The target is UPF0250 protein Q7C_1169.

Target sequence: MTTPEQPDTLLEFPCQYPVKVMGESHADFSDLVVKIIRRHADDVSDNAVRTRQSSGGKYSSVTVTITATSKAQLDAIYQDLTAEPRVKYAL

Starting nanobody, numbered sequentially along the chain: QLQLVESGGGLVQAGGSMRLSCAASGSVIDYIVGWHRQAPGKQRELVAAIHVLYTSYDDSVKGRFTISRDNTKNTVYLQMNSLKVEDTAVYYCAREPDSPDVETWYWGQGTQVTVSS

This is the structural model for those sequences.
Amino acid sequence: MTTPEQPDTLLEFPCQYPVKVMGESHADFSDLVVKIIRRHADDVSDNAVRTRQSSGGKYSSVTVTITATSKAQLDAIYQDLTAEPRVKYAL
Amino acid sequence: QLQLVESGGGLVQAGGSMRLSCAASGSVIDYIVGWHRQAPGKQRELVAAIHVLYTSYDDSVKGRFTISRDNTKNTVYLQMNSLKVEDTAVYYCAREPDSPDVETWYWGQGTQVTVSS
């Protein structure tokens, strides 16, 4: 399904962009998310990663803040994240 | 502080369409906003979400539901097409907190959607 784009995005690159990912909770989920994002963003520090658990512990939300350089870079990250079976949502 | 008010729910026949609105008392443009639903006796589930450049949908609604926003009105919409009886639920709008250090989302009161066969 084609995701609607905002044709006149207000983002100016480069910018700090918080990539947000949710999936089932597992010890290596944040490592998986960071590995995928690093395919397209070279300089992801450990300090750029935040992980939250749901109140029941079943789901994790990972935020990786990157220096985004283009819409194409973000699209590539988003496509790889949504193709990963352990990722429920990427936003 | 931030208030979210859902509207647009009601009774609709299967195969029909309905548009839900979520009016916010503050900004939604830079935040994740999601539509969740809860059917009787079931857990609340995320249906659709929008953040800056991207949207995401539960598999059960892909191709039928569309989330969108109107930044000039601080309003997020859920267009629901090809409705099924299984879509019957209370639909809630939610926005992520202002800071990544805060865990509690803002929630609306919900709007009932009932799909009759």

All structures and all effects of sequence changes described here are computed predictions, not measurements.

## Variant 1: I50F/Y54M

Both swaps lie in the binder's CDR2. Ile50 only grazes target Leu91, whereas Tyr54 rests against the target's helical residues Leu74 and Tyr78 and hydrogen-bonds to Asp75 and to the backbone of Leu74 and Asp75.

The variant is a far poorer predicted binder, so the starting design remains the parent sequence. No reliable binding pose emerges. Losing the tyrosine's ring and hydroxyl is a plausible cause, although the bulkier Phe50 could also contribute.

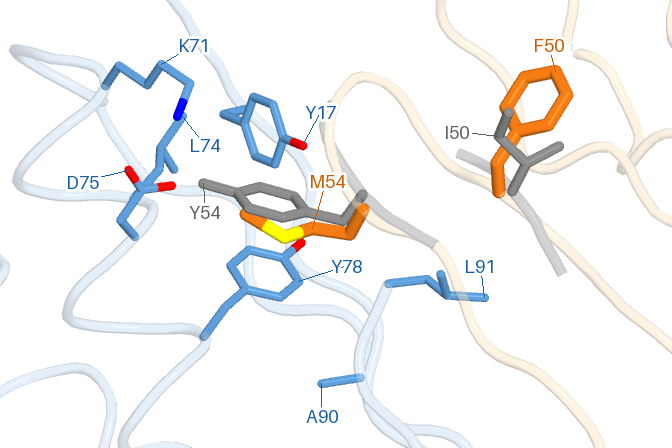
I50F/Y54M near target Leu74, Asp75, Tyr78 and Leu91, with old side chains in gray, new ones in orange and target residues in blue. In every panel, a dashed line is a polar contact in that particular model; the text counts only contacts that most of the models share.

## Variant 2: V102T

Val102, in CDR3, uses its backbone to hydrogen-bond to target Arg52. Threonine has nearly the same shape but carries a hydroxyl.

Predicted binding is essentially unchanged, and valine stays. Thr102 has no persistent contact with the target, while binder His51 gains a hydrogen bond to the backbone of target Leu91. These changes may offset each other, or position 102 may simply contribute little.

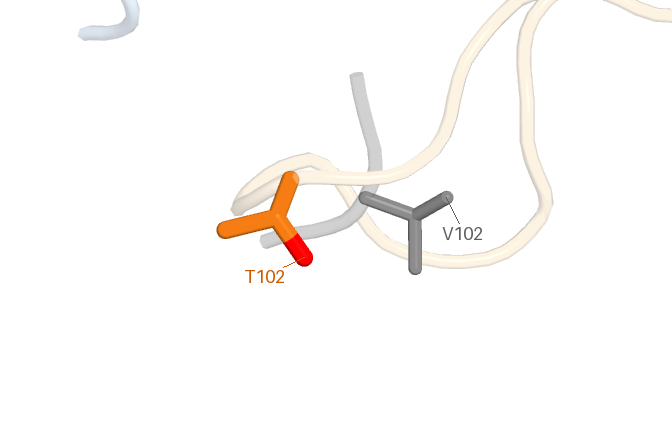
V102T, with the old binder overlaid on the new pose and no target residue near enough to draw.

## Variant 3: Y54F/S56L

In CDR2, Tyr54 loses the hydroxyl that can bond to target Leu74 and Asp75. Ser56, which sits against target Tyr89 and Leu91, becomes a larger, nonpolar leucine.

The calculation strongly disfavors the pair, and it is dropped. The binder can no longer be placed with confidence. The missing hydroxyl, crowding at position 56 or both could be responsible.

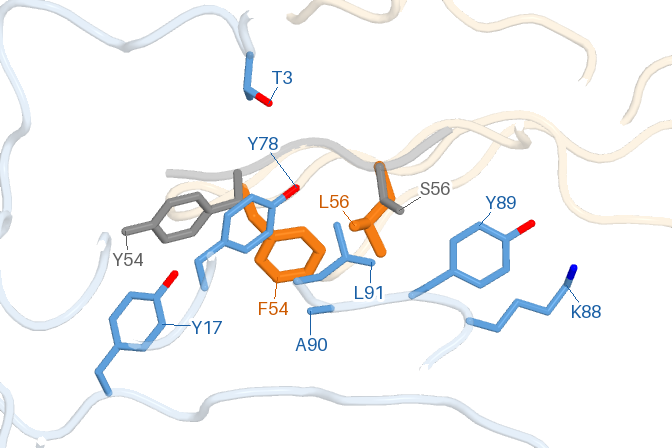
Y54F/S56L overlaid on the parent's pose, near target Tyr78, Tyr89 and Leu91.

## Variant 4: A49D/L53D

These CDR2 swaps replace nonpolar side chains with aspartate. Ala49 lies against target Leu91, and Leu53 against target Leu11 and Lys71.

Predicted binding is greatly reduced, and neither swap is kept. There is no dependable pose to inspect, but burying a carboxylate beside a leucine costs it its surrounding water with little in return. That penalty could apply at either position.

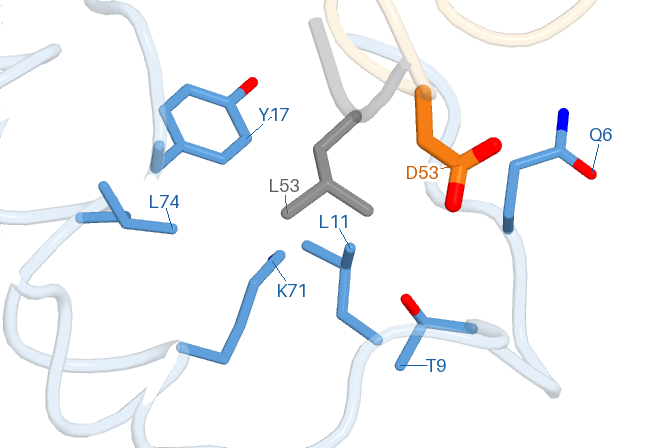
L53D overlaid on the parent's pose, near target Leu11, Tyr17 and Lys71.

## Variant 5: I50L/L53I

Here CDR2 residues are exchanged for their isomers. Ile50 is at the fringe of target Leu91, and Leu53 contacts target Leu11 and Lys71.

The calculation shows no real preference, so the parent sequence stands. Leu50 remains marginal, and Ile53 keeps Lys71 but loses Leu11. Binder Tyr54 also gives up its bond to the target's Leu74 backbone, and binder Ser56 leaves target Tyr89. Altered branching seems tolerable when size and hydrophobicity are preserved.

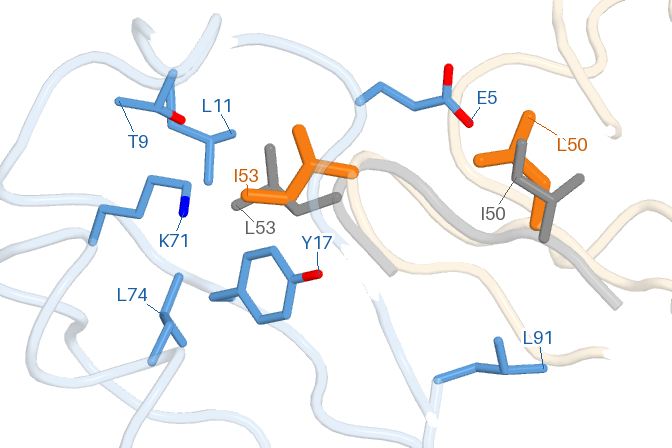
I50L/L53I with target Leu11, Tyr17, Lys71 and Leu91.

## Variant 6: P97S

Pro97, in CDR3, makes only glancing contact with target Arg52. Serine removes the ring that restricts its backbone.

This is a far better predicted binder, and it becomes the parent sequence. The pose shifts: the Ser97 backbone hydrogen-bonds to Arg52, and binder Glu96 forms a salt bridge with the same arginine. In CDR2, His51 bonds to the backbone of target Leu91, and the Leu53 backbone to target Tyr17. Binder Leu46 and Ala49 lose their contacts with target Tyr89 and Leu91, and binder Tyr54 its bond to target Leu74. Removing proline probably lets the loop settle more closely around Arg52.

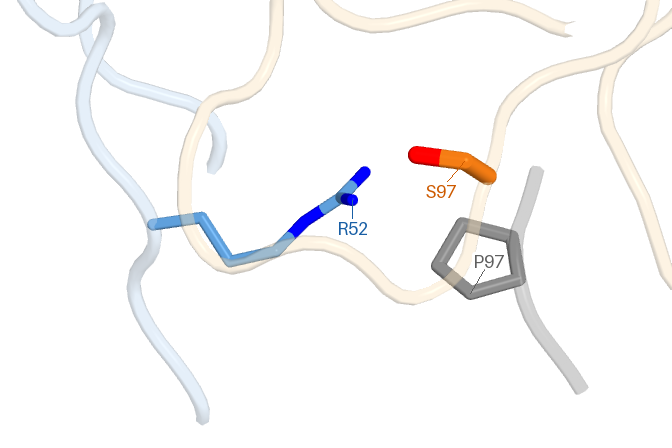
P97S beside target Arg52.

## Variant 7: E103F

In the new parent sequence, CDR3 residue Glu103 lies against target Ser54. The swap trades its charge for an aromatic ring.

Predicted binding is improved, and Phe103 is carried forward. The pose shifts again, with the ring nestling against target Met22, Arg52 and Ser61 and the backbone hydrogen-bonding to that of target Gln53. Binder Leu46 and Ala49 return to target Tyr89 and Leu91, while binder Asp101 lets go of target Ser54 and Ser55. Methionine and the long side chain of arginine likely offer a surface better suited to a ring than to a carboxylate.

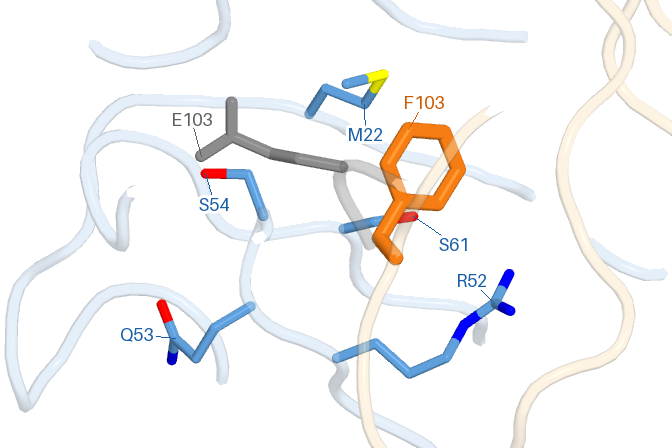
E103F near target Met22, Arg52, Gln53 and Ser61, with the old binder overlaid on the new pose.

## Variant 8: I32W

Ile32, in CDR1, sits against target Lys20 and Leu91. Tryptophan is also hydrophobic but much larger.

The swap is heavily disfavored by the calculation and is discarded. Trp32 keeps both partners and also reaches target Met22 and Tyr89, but the backbone of binder Leu53 loses its bond to target Tyr17. The bulky ring may disturb the neighboring fit, so touching more of the target need not help.

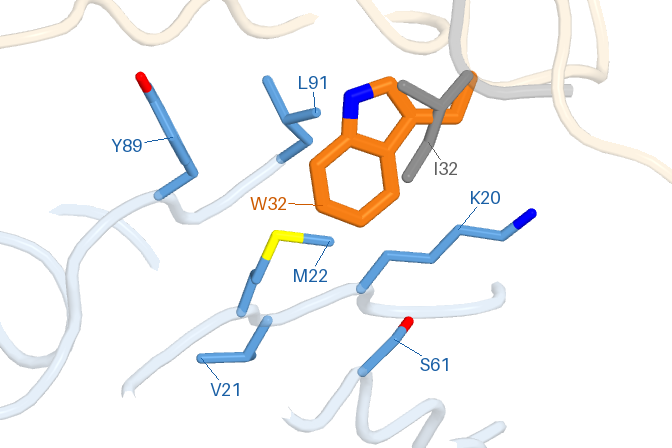
I32W among target Lys20, Met22, Tyr89 and Leu91.

## Variant 9: S99W

Tryptophan now replaces Ser99, a CDR3 residue whose backbone hydrogen-bonds to target Arg52.

Predicted binding stays about level, and serine is retained. The Trp99 backbone keeps that bond and adds another to target Arg50. The ring itself finds no partner, which may explain why its size matters so little.

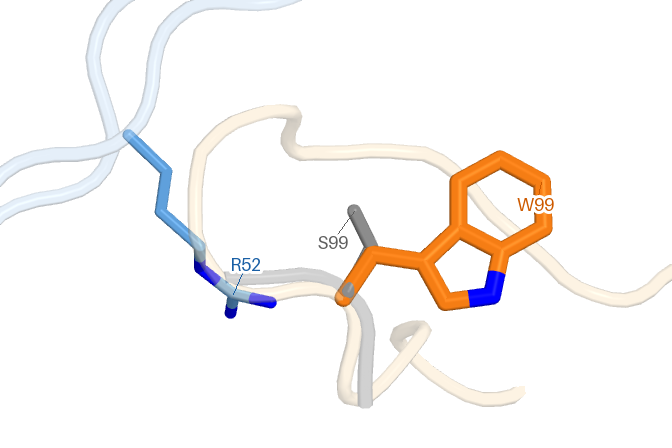
S99W beside target Arg52.

## Variant 10: V52L/S97R

Val52 in CDR2 touches target Tyr17, and Ser97 in CDR3 bonds through its backbone to target Arg52.

The calculation favors this variant, and both swaps enter the parent sequence. Leu52 reaches target Pro18 as well as Tyr17, while Arg97 preserves the backbone bond. Elsewhere, binder Ile29 meets target Thr9, binder Glu96 loses its packing against target Lys20, and binder Asp70 approaches the like-charged target Asp8. Fuller hydrophobic coverage by leucine is a reasonable explanation, but neither swap is tested alone.

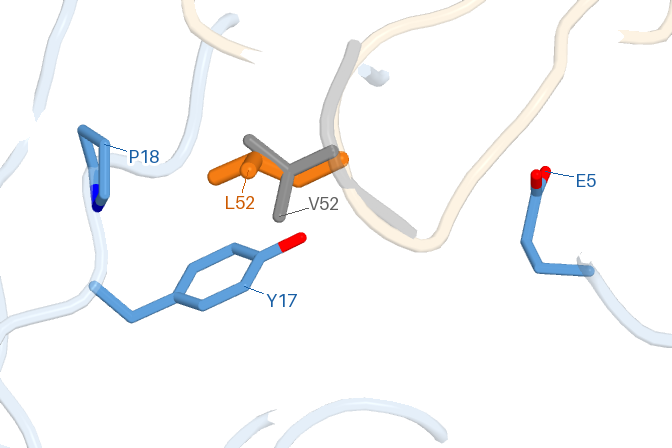
V52L with target Glu5, Tyr17 and Pro18.

## Variant 11: H51I

His51, in CDR2, fits against target Pro18, Lys20 and Leu91 and hydrogen-bonds to the Leu91 backbone.

Isoleucine gives a much poorer predicted binder, so histidine stays. Ile51 still touches Lys20 and Leu91 but loses Pro18 and the hydrogen bond, and binder Ile29 separates from target Thr9. The site appears to need a flat side chain that can both pack and make a polar bond.

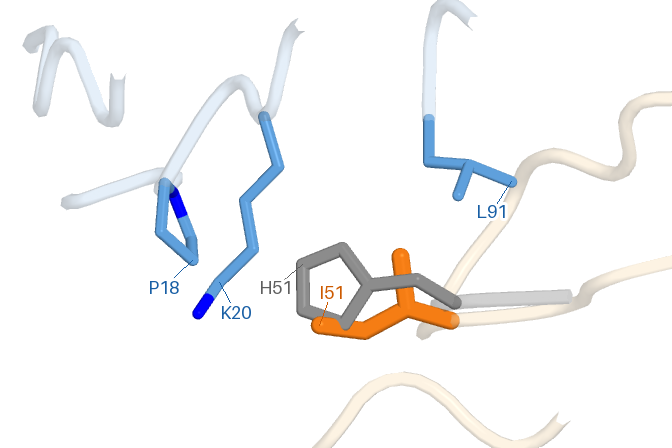
H51I with target Pro18, Lys20 and Leu91.

## Variant 12: V102Y

CDR3 residue Val102, which now rests on target Ser55, becomes a large aromatic residue.

There is little change in predicted binding, and the swap is not adopted. Tyr102 merely brushes target Arg52 and Gln53, suggesting that no pocket is available for the ring.

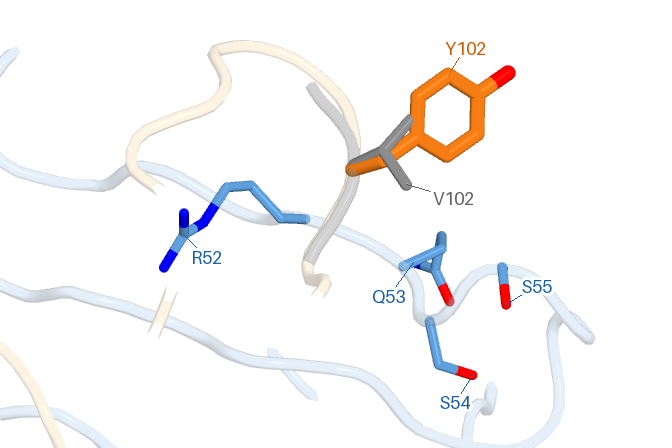
V102Y alongside target Arg52, Gln53, Ser54 and Ser55.

## Variant 13: L52Y/Y54Q

In CDR2, Leu52 covers target Tyr17 and Pro18. Tyr54 lies among target Tyr17, Leu74 and Tyr78 and bonds to both the side chain and the backbone of target Asp75.

Predicted binding is reduced, and the parent sequence is kept. Tyr52 has the same partners as leucine, whereas Gln54 touches target Tyr78 and Leu91 and loses Tyr17, Leu74 and Asp75. The contacts point to position 54 as the likelier cause, though the double swap cannot establish this.

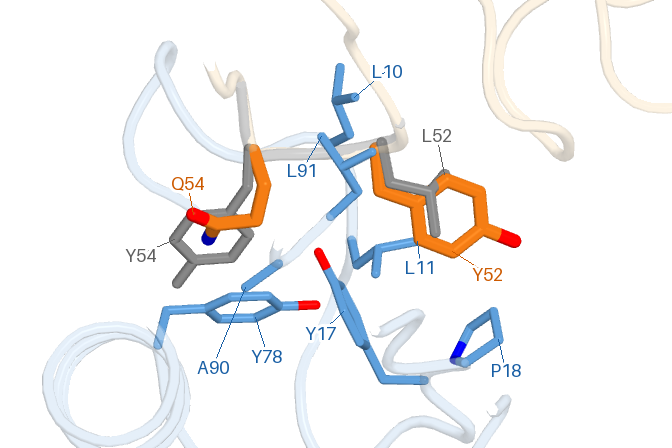
L52Y/Y54Q near target Tyr17, Pro18, Tyr78 and Leu91.

## Variant 14: D101Y

Asp101, in CDR3, is by now only in light contact with target Arg52 and Gln53.

The variant is about as good a predicted binder as the parent sequence, which remains in place. The Tyr101 backbone hydrogen-bonds to that of Gln53, and binder Asp70 is no longer close to target Asp8. These contacts do not explain the lack of a gain.

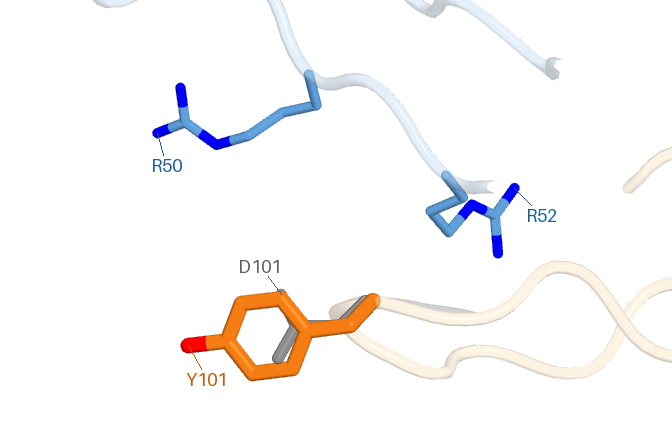
D101Y near target Arg50 and Arg52.

## Variant 15: Y57F

This swap removes the hydroxyl from Tyr57, a CDR2 residue that skims target Tyr89.

The calculation is largely indifferent, and tyrosine is kept. Phe57 makes the same faint contact, so the hydroxyl probably does little at the interface.

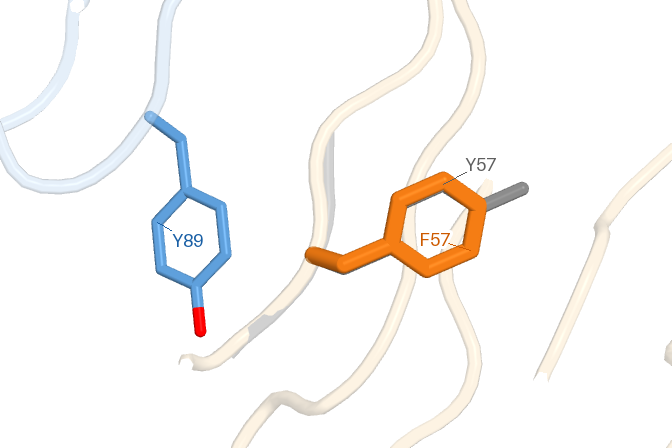
Y57F beside target Tyr89.

## Variant 16: F103K

Phe103, in CDR3, lies against target Met22, Arg52 and Ser61, with its backbone paired to that of target Gln53.

Lysine is disfavored by the calculation and is not retained. It preserves the backbone bond and the Ser61 contact but loses Met22 and Arg52. A flexible, positive side chain presumably cannot replace the ring's packing, and it may be repelled by the arginine.

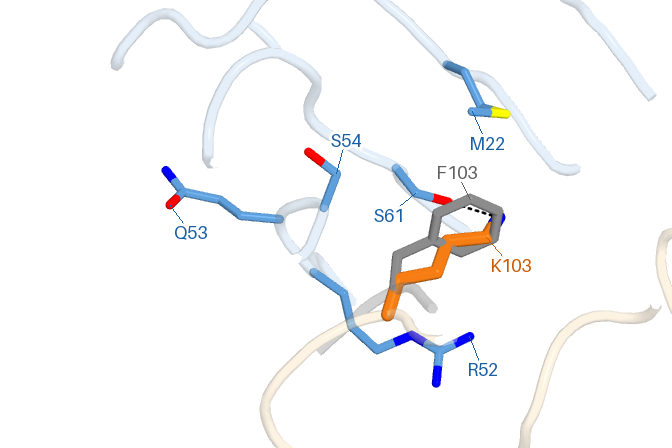
F103K with target Met22, Arg52, Gln53 and Ser61.

## Variant 17: S99D

A negative charge replaces Ser99, whose backbone links CDR3 to target Arg52.

Predicted binding is effectively unchanged, so serine stays. Asp99 makes the same backbone bond and forms no salt bridge. With serine, tryptophan and aspartate faring alike, this position seems to act through its main chain.

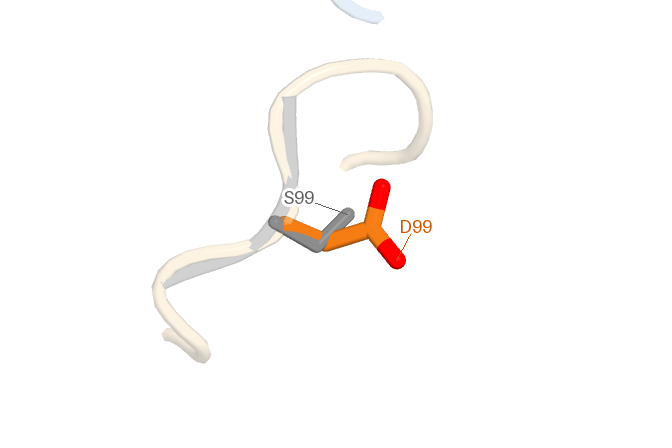
S99D, with no target residue close enough to be shown.

## Variant 18: V102T

Threonine is tried again in CDR3, this time with Val102 resting on target Ser55.

The swap is neither clearly favored nor disfavored by the calculation, and it is left out. Thr102 only grazes target Arg52 and Gln53, while the backbone of binder Ser99 gains a bond to target Arg50. The side chain at 102 again appears peripheral.

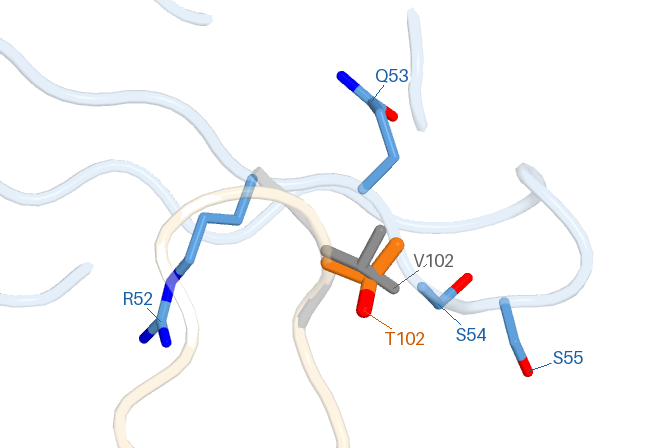
V102T alongside target Arg52, Gln53, Ser54 and Ser55.

## What the predictions favor

The best design in the series is variant 10. It carries V52L/P97R/E103F relative to the start and is a far better predicted binder, with a confidently modelled interface.

Final sequence: QLQLVESGGGLVQAGGSMRLSCAASGSVIDYIVGWHRQAPGKQRELVAAIHLLYTSYDDSVKGRFTISRDNTKNTVYLQMNSLKVEDTAVYYCARERDSPDVFTWYWGQGTQVTVSS

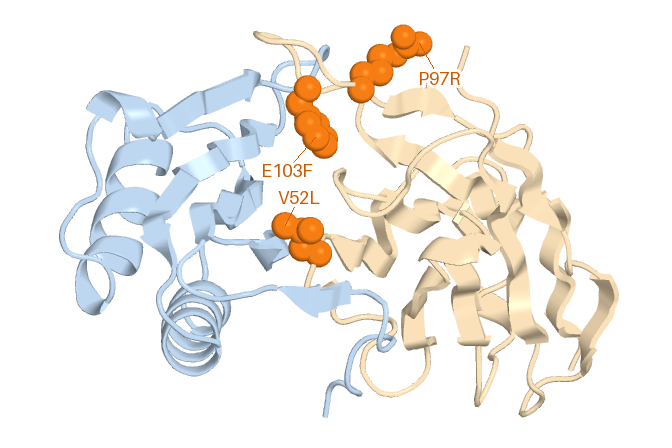
The whole final complex, with the target in pale blue, the binder in pale orange and side chains that differ from the start as orange spheres.

In CDR2, the predictions favor rings that combine packing with hydrogen bonding: His51 against target Pro18, Lys20 and Leu91, and probably Tyr54 against target Leu74, Asp75 and Tyr78, although Tyr54 is only ever changed alongside another residue. Between them, medium-sized hydrophobic side chains at 52 and 53 suit the surface around target Tyr17.

In CDR3, the calculation prefers phenylalanine at 103, against target Met22 and Arg52, over glutamate or lysine. It also prefers serine or arginine to proline at 97, in a loop that holds target Arg52 through its backbone and a salt bridge from Glu96. The swaps tried at binder positions 57, 99, 101 and 102 make little difference.

Near target Leu91, the predictions argue against tryptophan in place of binder Ile32 and against a purely nonpolar side chain at 51. Less certainly, because the evidence comes from paired swaps, they favor keeping 49 and 53 uncharged and 56 small.